Student: The target is an anti-sigma factor antagonist from Bacteroidota, perhaps one domain of a longer protein.
Target sequence: MEFTYKIEEKKDYCVLHFSGNLIEKSQALEMFDRFEELLNKDCKKFVIDMAGFKYMNSTGLNTLITILTKARKSGGEAIIASVPDNIKSLMLITKLNNIFTIAGNESEAEKLFLKEA
The binder is an antibody Fv, with heavy chain H: and light chain L:, each numbered sequentially.
Starting design: VH: QVQLVQSGAEVKKPGSSVKVSCKASGGTGFPYPFGWVRQAPGQGLEWVGSVFPFFNEINYARKFQGRVTITADKSSNIAYMELTSLRFEDTAVYYCARRSDDLEEFPNWFTLHILAVWGQGTTVTVSS VL: QSALTQPPSASGSPGQSVTISCTGTYNDVVNIDYVSWYQQHAGKVPKLMIFEVSYLPSGVPDRFSGSKSGNTASLTVSGLQAEDEADYYCSSYDDDLNRWVFGGGTKLTVL

Predicted structure:
């Protein structure tokens, strides 16, 4: 399963829909170009929707950390939604859930952004 | 605070093998990466390889490819480094290292790969 | 050859500032944005002083600082003290290859 993504621009935030497997940095290069374009257009609030996501290795985890870091450096935030159980377990064990804001799904992530607006 | 405790000093003959252990205790041991770094007498720090136990990912420096095996036992929080076909120039102190458990001290950047906690070192002497 | 180049030595008198450089020699191998600095006194284990170019771990005096310009990271020790005499290593992590790289080290002498 190849890594694919879709971008959905909402009124107050942007959504990155991830699908497939993310195991090499080269798989995400186009996605990062598009992400940087969104940051330049002053989109600062992101939901990373992992509902179609299957697998990542350490490179994939680093991709998520990079997105969060870049969003925060721009004065924004990223929320990770629909996290697969194995990745959720990693985040809990490593305490990355204290760094990432995690929502059960995109709808819950939207409520978190609207509540803080 | 996580502590890294390594196995004791070893004296080995050329052509033999050594297996050094590194146990994480007092904190979150598994699943963070363990890095192995060596230092020959009077020399600088040299990366040997690493394991990321959660993903079962193992990486070796080109210099050691084919002679080093790094493993991890996630149930015991012990990482191992075995170096075979030992040479005199393999005489060194071998360190394991990894990140701290304290995410507030290390903000949410690229901290999974920071070598903040070091074991005491294992001296390996290769002599005839 | 290391992909990170440091001067072999540096020196200063007490109270002065000293800067140690760390230059990437291969643009596609080393990410200078991930540079860390380690201090090692003779016979001791290395100690993390700076990570991700400029961040100080808790307990590291703020007279230690880090910066970058182009493909060079720098460690600056201001208000130099006798206990700062040590070997200093820069290191970076290549997230494409999942590998650590160390510079050759700089021996800092306090005159």
How does it sit?

Tutor: Mostly through the heavy chain, on a largely helical, nonpolar face of the target. In CDR-H2, H:Phe55 packs on target Asn57, Ser58, Leu61 and Leu90, while H:Glu57 hydrogen-bonds to target Ser58. CDR-H1 covers target Ile93 and Thr94, and CDR-H3 spreads over target Leu61, Asn62, Thr69, Lys95 and Ile99. In CDR-L3, L:Asp95 and L:Asp96 form salt bridges with target Lys25. All these structures are computed, and changes in binding are judged by a structure predictor's interface score, not by laboratory measurement.

Student: The first variant combines H:F55I with H:D101N, L:D96Y and L:N98H. H:Phe55 is central, L:Asp96 pairs with target Lys25, and H:Asp101 and L:Asn98 only graze the target. What happens?

Tutor: Predicted binding is greatly reduced, so the starting design remains the running best. The model finds no reliable placement, leaving no new contacts to read. Isoleucine is smaller than phenylalanine and not aromatic, which may matter at H:55, but four replacements came together and none can be singled out.

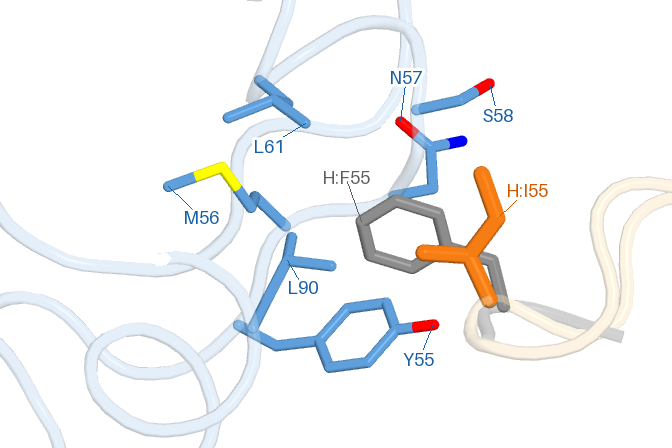
Close-up of H:F55I laid onto the earlier design's pose, with the old side chain gray, the new one orange, and target Tyr55, Met56, Asn57, Ser58, Leu61 and Leu90 blue. Only one of the repeated predictions is pictured each time, with dashes for its possible hydrogen bonds; the discussion ignores those that don't recur across predictions.

Student: Next is H:P31G alone, in CDR-H1. H:Pro31 packs on target Ile93 and Thr94. Can the interface spare that side chain?

Tutor: Yes: this variant is superior by the score, and H:Gly31 is carried forward. The glycine itself only brushes target Leu90, Ile93 and Thr94. Its neighbours gain, though: H:Thr28 on target Lys95, H:Phe52 on Leu61 and H:Leu103 on Leu96. Having no side chain, glycine probably lets them settle closer.

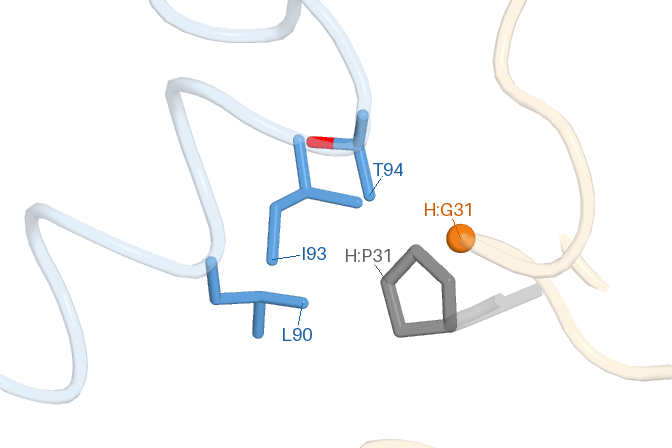
Close-up of H:P31G, with target Leu90, Ile93 and Thr94.

Student: Now H:F54I, H:N108S, H:W109I and H:F110E. H:Phe54 packs on target Leu90, H:Asn108 and H:Trp109 have only light contacts, and H:Phe110 has no lasting one.

Tutor: This is expected to be a much weaker binder, and the running best stands. Yet H:Ile54 packs on target Leu90 and Ile93, H:Ile109 packs on Ile65, H:Ser108 still grazes Thr69, and H:Glu110 touches nothing steadily. H:Phe52 loses target Leu61, but the contacts don't explain so large a drop.

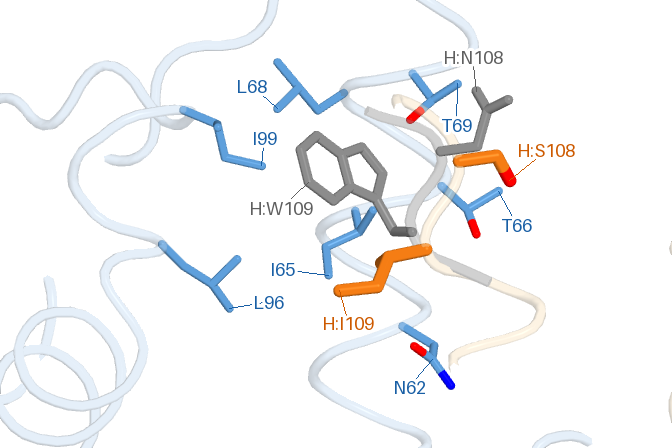
Close-up of H:W109I and H:N108S, with target Asn62, Ile65, Thr66, Leu68, Thr69, Leu96 and Ile99.

Student: H:L112F is a single replacement in CDR-H3, where H:Leu112 packs on target Ile65. Does a larger aromatic help?

Tutor: It is predicted to be neutral, so leucine stays. H:Phe112 holds no steady target contact, and H:Phe52 lets go of target Leu61, while L:Asp96 regains its salt bridge with target Lys25. That charge pairing may offset the lost nonpolar packing.

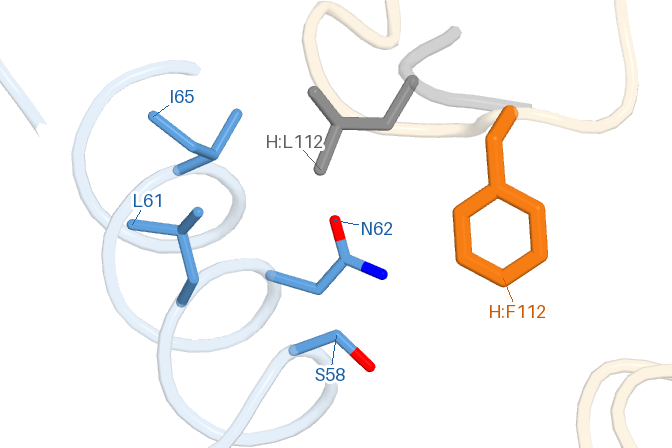
Close-up of H:L112F, with target Ser58, Leu61, Asn62 and Ile65.

Student: The next variant has H:G31S, H:F52V, H:E57Q and H:W109N. H:Phe52 packs on target Ser58 and Leu61, H:Glu57 hydrogen-bonds to Ser58, and H:Gly31 and H:Trp109 touch lightly.

Tutor: By the score it is far inferior, and nothing is kept. The binder has no dependable modelled position. Valine offers less nonpolar surface than phenylalanine, a possible contributor, but the four effects can't be separated.

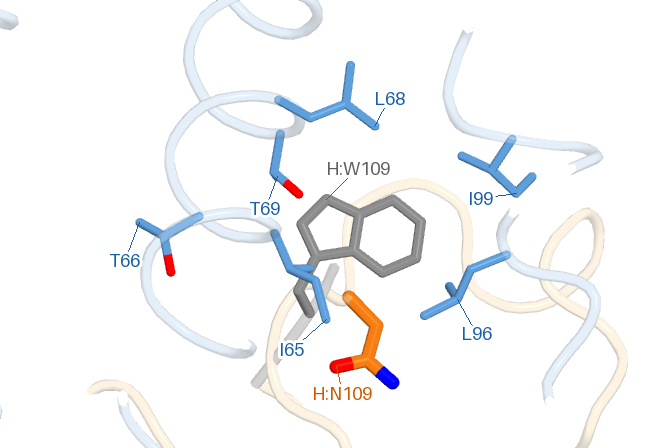
Close-up of H:W109N laid onto the earlier design's pose, with target Ile65, Thr66, Leu68, Thr69, Leu96 and Ile99.

Student: What about H:F54Y, H:F55Y, H:F110Y and H:L112Q? H:Phe54 sits on target Leu90, H:Phe55 on Met56, Asn57, Ser58, Leu61 and Leu90, and H:Leu112 on Ile65. H:Phe110 has no steady contact.

Tutor: Together they are predicted to be strongly deleterious, and the running best is unchanged. Again the placement is too uncertain to read contacts from. Every replacement adds polarity, which may suit this nonpolar surface poorly, though the blame can't be divided.

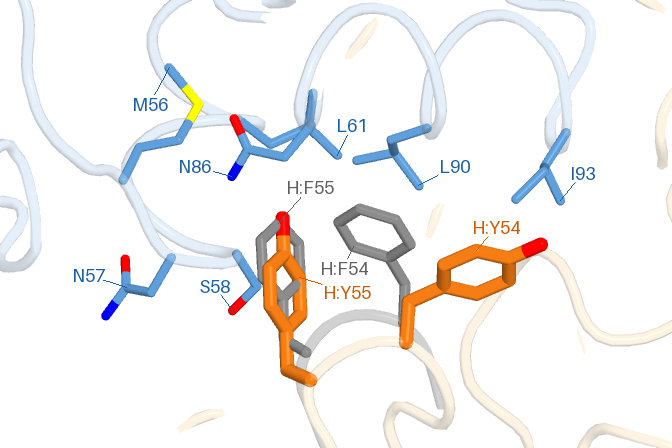
Close-up of H:F55Y and H:F54Y laid onto the earlier design's pose, with target Met56, Asn57, Ser58, Leu61, Asn86, Leu90 and Ile93.

Student: L:Y34L changes CDR-L1, where L:Tyr34 makes no steady target contact. Does it matter?

Tutor: Predicted binding is essentially unchanged, and tyrosine stays. L:Leu34 has no steady contact either. Elsewhere H:Trp109 gains target Phe100 and H:Phe52 loses Leu61. A position away from the target plausibly has little direct influence.

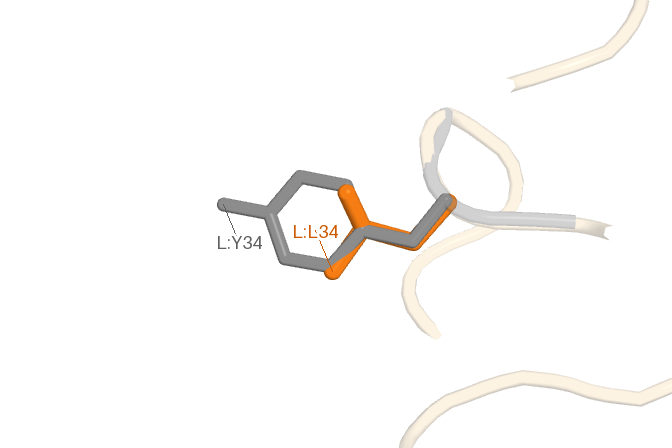
Close-up of L:Y34L, the old binder laid onto the new pose, with no target residue close enough to be drawn.

Student: H:F55W comes alone. H:Phe55 already covers target Met56, Asn57, Ser58, Leu61 and Leu90. Would a bigger aromatic cover more?

Tutor: It does cover more, yet it is expected to be a much weaker binder, and phenylalanine stays. H:Trp55 adds target Tyr55 and a side-chain hydrogen bond to the backbone of Met56. Meanwhile H:Phe52 loses target Leu61 and H:Leu103 loses Lys95. Tryptophan's extra size may disturb these neighbours.

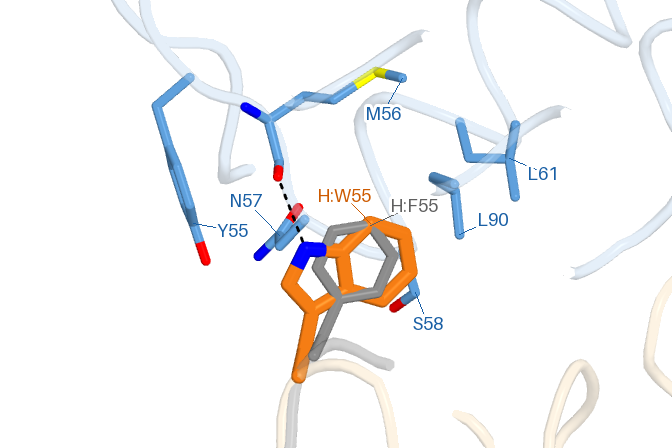
Close-up of H:F55W, with target Tyr55, Met56, Asn57, Ser58, Leu61 and Leu90.

Student: Then H:G31L, H:F52L, H:F54Y and L:D95F. H:Gly31 grazes the target, H:Phe52 packs on target Ser58 and Leu61, H:Phe54 packs on Leu90, and L:Asp95 has its salt bridge with Lys25.

Tutor: The score falls sharply, so none is adopted. No trustworthy arrangement emerges. Leucine puts bulk where glycine has none, one possible problem among four that can't be told apart.

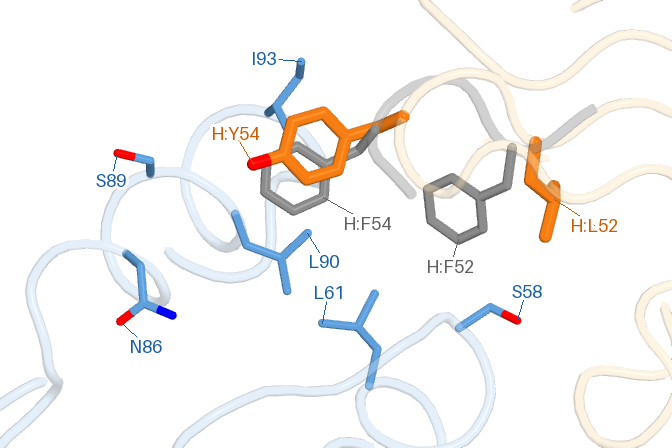
Close-up of H:F54Y and H:F52L, with target Ser58, Leu61, Asn86, Ser89, Leu90 and Ile93.

Student: Now H:F52W, H:E105P, H:W109F and L:D95N. H:Phe52 and L:Asp95 have the contacts just described, H:Trp109 grazes target Asn62, Ile65 and Thr66, and H:Glu105 has no steady contact.

Tutor: This variant is superior by the score, and all four replacements join the running best. H:Trp52 keeps target Ser58 and Leu61. H:Phe109 packs on target Asn62 and hydrogen-bonds to it through its own backbone. H:Pro105 brushes Arg72, H:Phe106 gains Arg72 and Lys73, and H:Pro107 gains Ile65. L:Asn95 gives up the salt bridge, and H:Leu103 loses Lys95. The broader CDR-H3 contact probably outweighs those losses, but the credit is shared.

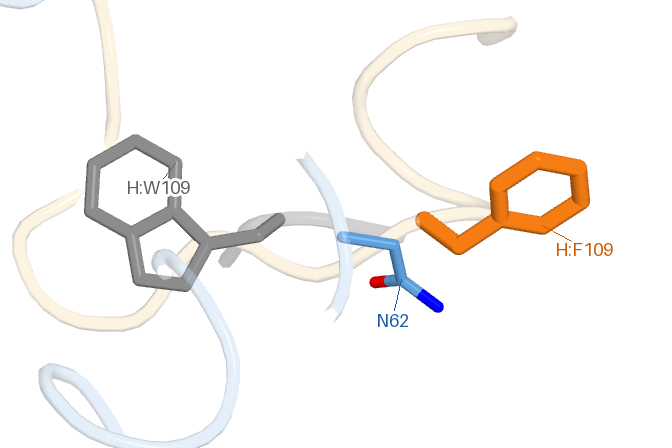
Close-up of H:W109F, the old binder laid onto the new pose, with target Asn62.

Student: On that design come H:F54Y, H:F106R, H:P107R and H:N108F. H:Phe54 packs on target Leu90 and Ile93, and H:Phe106 on Thr69, Arg72 and Lys73. H:Pro107 packs on Ile65 with a backbone hydrogen bond to Thr69, and H:Asn108 grazes Asn62 and Ile65.

Tutor: Predicted binding is reduced, and the running best holds. H:Tyr54 keeps target Leu90 and its side chain hydrogen-bonds to the backbone of Asn86. H:Phe108 packs on Lys73 and H:Pro105 on Ile99, but H:Arg106 has no steady contact, H:Arg107 only brushes Arg72, and H:Phe109 no longer packs on Asn62. Two arginines near target Arg72 and Lys73 probably meet like-charge repulsion.

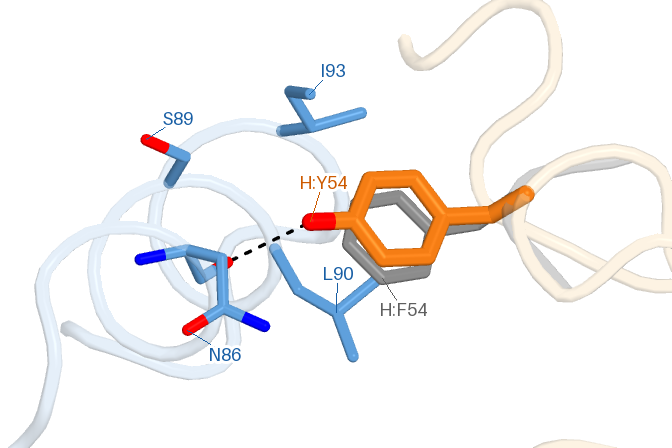
Close-up of H:F54Y, with target Asn86, Ser89, Leu90 and Ile93.

Student: H:F30Y is a lone CDR-H1 replacement, and H:Phe30 has no steady contact. Is there something to gain?

Tutor: It is predicted to be neutral, so phenylalanine remains. H:Tyr30 and H:Thr28 both pack on target Ile93, but the added contact seems to bring little.

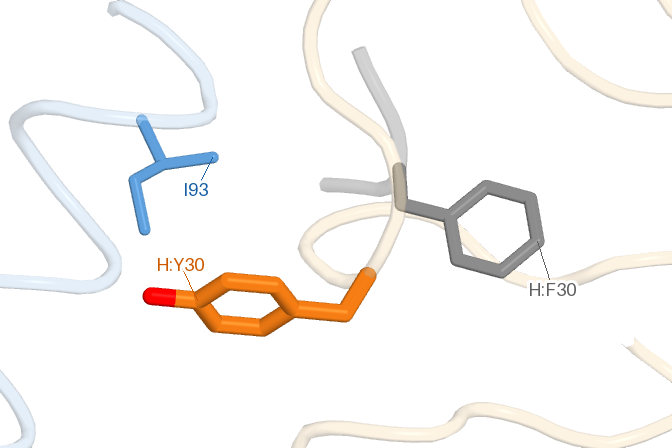
Close-up of H:F30Y, with target Ile93.

Student: Next are H:G27F, H:L103W, H:F106L and H:N108R. H:Leu103 packs on target Leu96 and Ile99, H:Phe106 on Thr69, Arg72 and Lys73. H:Asn108 touches lightly, H:Gly27 not steadily.

Tutor: A much weaker binder is expected, and nothing is carried forward. H:Trp103 adds target Lys95 and a side-chain hydrogen bond to the backbone of Thr94. But H:Leu106 makes no steady contact, H:Pro107 loses both Ile65 and Thr69, H:Arg108 merely grazes Thr69 and Lys73, and H:Phe27 touches nothing steadily. Leucine's smaller, non-aromatic side chain may not replace H:Phe106, though the variant doesn't isolate it.

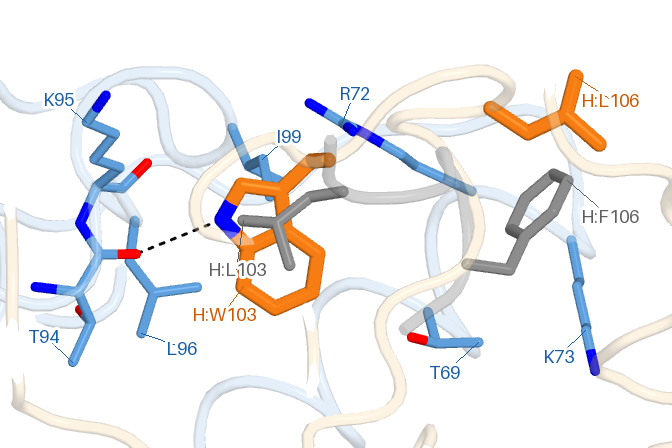
Close-up of H:L103W and H:F106L, with target Thr69, Arg72, Lys73, Thr94, Lys95, Leu96 and Ile99.

Student: And H:G27V, H:F54L, H:F55Y and H:P107N? H:Gly27 is still off the target, H:Phe54 and H:Pro107 sit as before, and H:Phe55 covers target Asn57, Ser58, Leu61 and Leu90.

Tutor: The combination is predicted to be strongly deleterious, leaving the running best in place. The modelled position is unreliable, so contacts can't say why. Tyrosine's added polarity at H:55 is one suspect, not a proven cause.

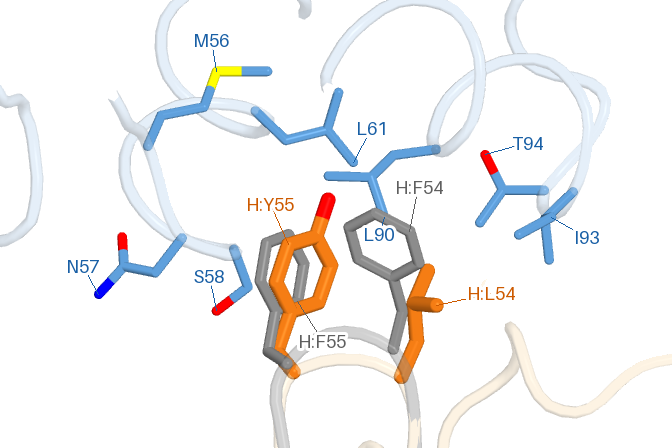
Close-up of H:F55Y and H:F54L, with target Met56, Asn57, Ser58, Leu61, Leu90, Ile93 and Thr94.

Student: H:W52F, H:F54L, H:F109I and H:L112T come next. H:Trp52 packs on target Ser58 and Leu61, H:Phe54 on Leu90 and Ile93, H:Phe109 on Asn62 with its backbone hydrogen bond, and H:Leu112 on Ile65.

Tutor: It is far inferior by the score, and the running best survives. The binder shifts. H:Phe52 keeps only target Ser58, H:Leu54 holds Leu90 and Ile93, H:Ile109 moves to Lys73, and H:Thr112 just grazes Asn62 and Ile65. H:Phe110 gains Ile65 and Leu96, but H:Thr28 loses Lys95 and H:Leu103 loses Leu96 and Ile99. Four smaller side chains probably fill the interface less well.

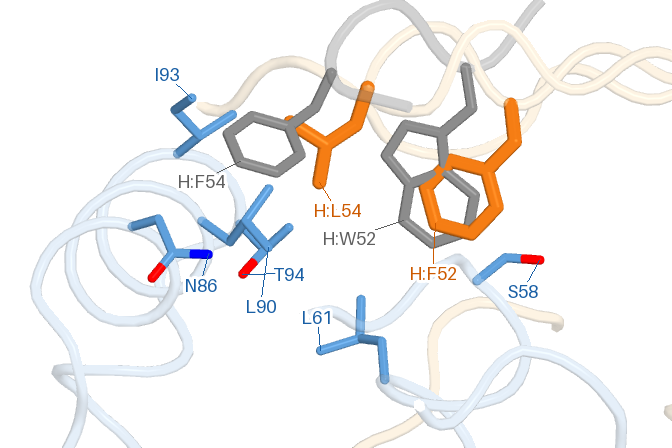
Close-up of H:F54L and H:W52F, with target Ser58, Leu61, Asn86, Leu90, Ile93 and Thr94.

Student: Consider H:T28N, H:F54P, H:F106S and L:D96N. H:Thr28 packs on target Thr94 and Lys95, H:Phe54 and H:Phe106 are as before, and L:Asp96 has no steady contact.

Tutor: Predicted binding drops steeply, and none is retained. The binder shifts again. H:Asn28 packs on target Lys95 and its side chain hydrogen-bonds to the backbone of Ile93, while L:Asn96 hydrogen-bonds to Lys25. H:Pro54 keeps only Ile93, and H:Ser106 barely reaches Ile99. H:Phe109 gains Ile65, but H:Leu103 loses Leu96 and Ile99, and H:Pro107 loses Ile65. The new polar contacts apparently don't repay the lost nonpolar ones.

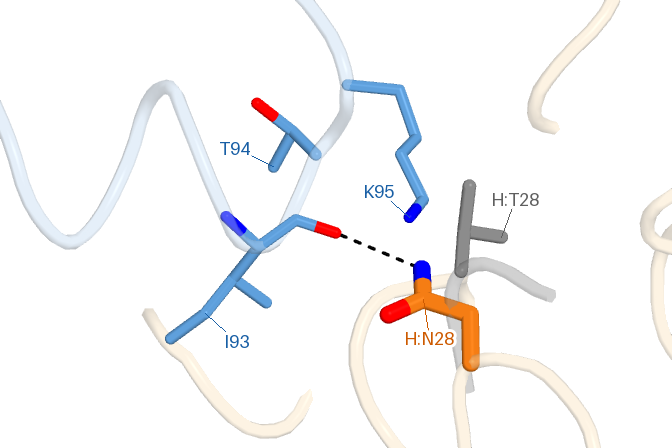
Close-up of H:T28N, with target Ile93, Thr94 and Lys95.

Student: Last, H:T28S, H:F54P, H:F106S and H:F109I, with the same old contacts at all four positions.

Tutor: This too is expected to be a much weaker binder, so the running best stays. In another shifted arrangement, H:Ser28 grazes target Ile93, H:Pro54 packs on Leu90, H:Ser106 grazes Ile99, and H:Ile109 packs on Asn62 and Ile65. H:Glu57 loses its hydrogen bond to the backbone of Ser58, and H:Leu103 loses Leu96 and Ile99. Losing aromatic surface at three positions is a plausible, unseparated cause.

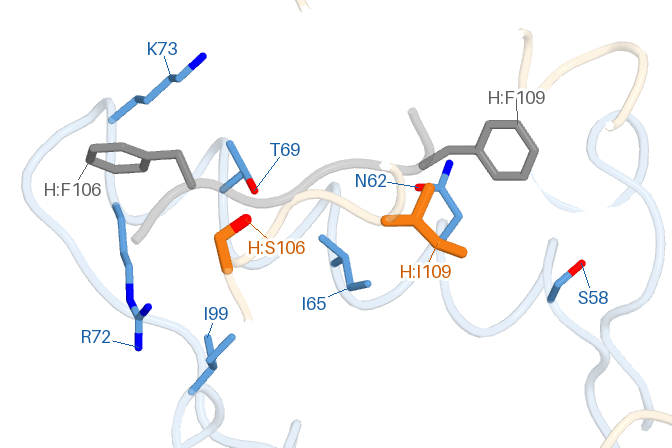
Close-up of H:F109I and H:F106S, with target Ser58, Asn62, Ile65, Thr69, Arg72, Lys73 and Ile99.

Student: So which design is the overall best?

Tutor: The one carrying H:P31G, H:F52W, H:E105P, H:W109F and L:D95N, with predicted binding far better than the start's.
Final design: VH: QVQLVQSGAEVKKPGSSVKVSCKASGGTGFGYPFGWVRQAPGQGLEWVGSVWPFFNEINYARKFQGRVTITADKSSNIAYMELTSLRFEDTAVYYCARRSDDLEPFPNFFTLHILAVWGQGTTVTVSS VL: QSALTQPPSASGSPGQSVTISCTGTYNDVVNIDYVSWYQQHAGKVPKLMIFEVSYLPSGVPDRFSGSKSGNTASLTVSGLQAEDEADYYCSSYDNDLNRWVFGGGTKLTVL

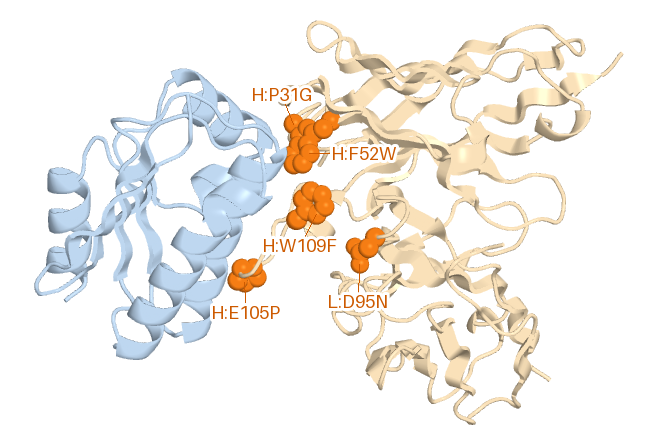
The whole final complex, target pale blue and binder pale orange, with the side chains that differ from the start as orange spheres.

Student: What does this target want from a binder?

Tutor: The predictions favor a heavy chain that lays aromatic and nonpolar side chains on the helical face. The firmest lessons come from single replacements: H:31 favors glycine over proline, and H:55 favors phenylalanine over tryptophan. Isoleucine and tyrosine at H:55 appear only in failed mixtures. H:112 accepts leucine or phenylalanine about equally, and H:Phe30 and L:Tyr34 tolerate the changes tried.

Other lessons are less certain, because replacements came together. Tryptophan at H:52, over target Ser58 and Leu61, and phenylalanine at H:109, by Asn62, belong to the best design. Phenylalanine at H:54, for Leu90 and Ile93, and at H:106, for Thr69, Arg72 and Lys73, looks worth keeping, since every variant replacing either scores worse. H:Leu103 on Leu96 and Ile99, H:Pro107 by Ile65 and Thr69, and H:Glu57 hydrogen-bonded to Ser58 complete the interface. The salt bridge from L:Asp95 to Lys25 seems dispensable. What to avoid, as far as these mixtures show, is bulk at H:31, small or polar stand-ins for the aromatics, and added positive charge near Arg72 and Lys73.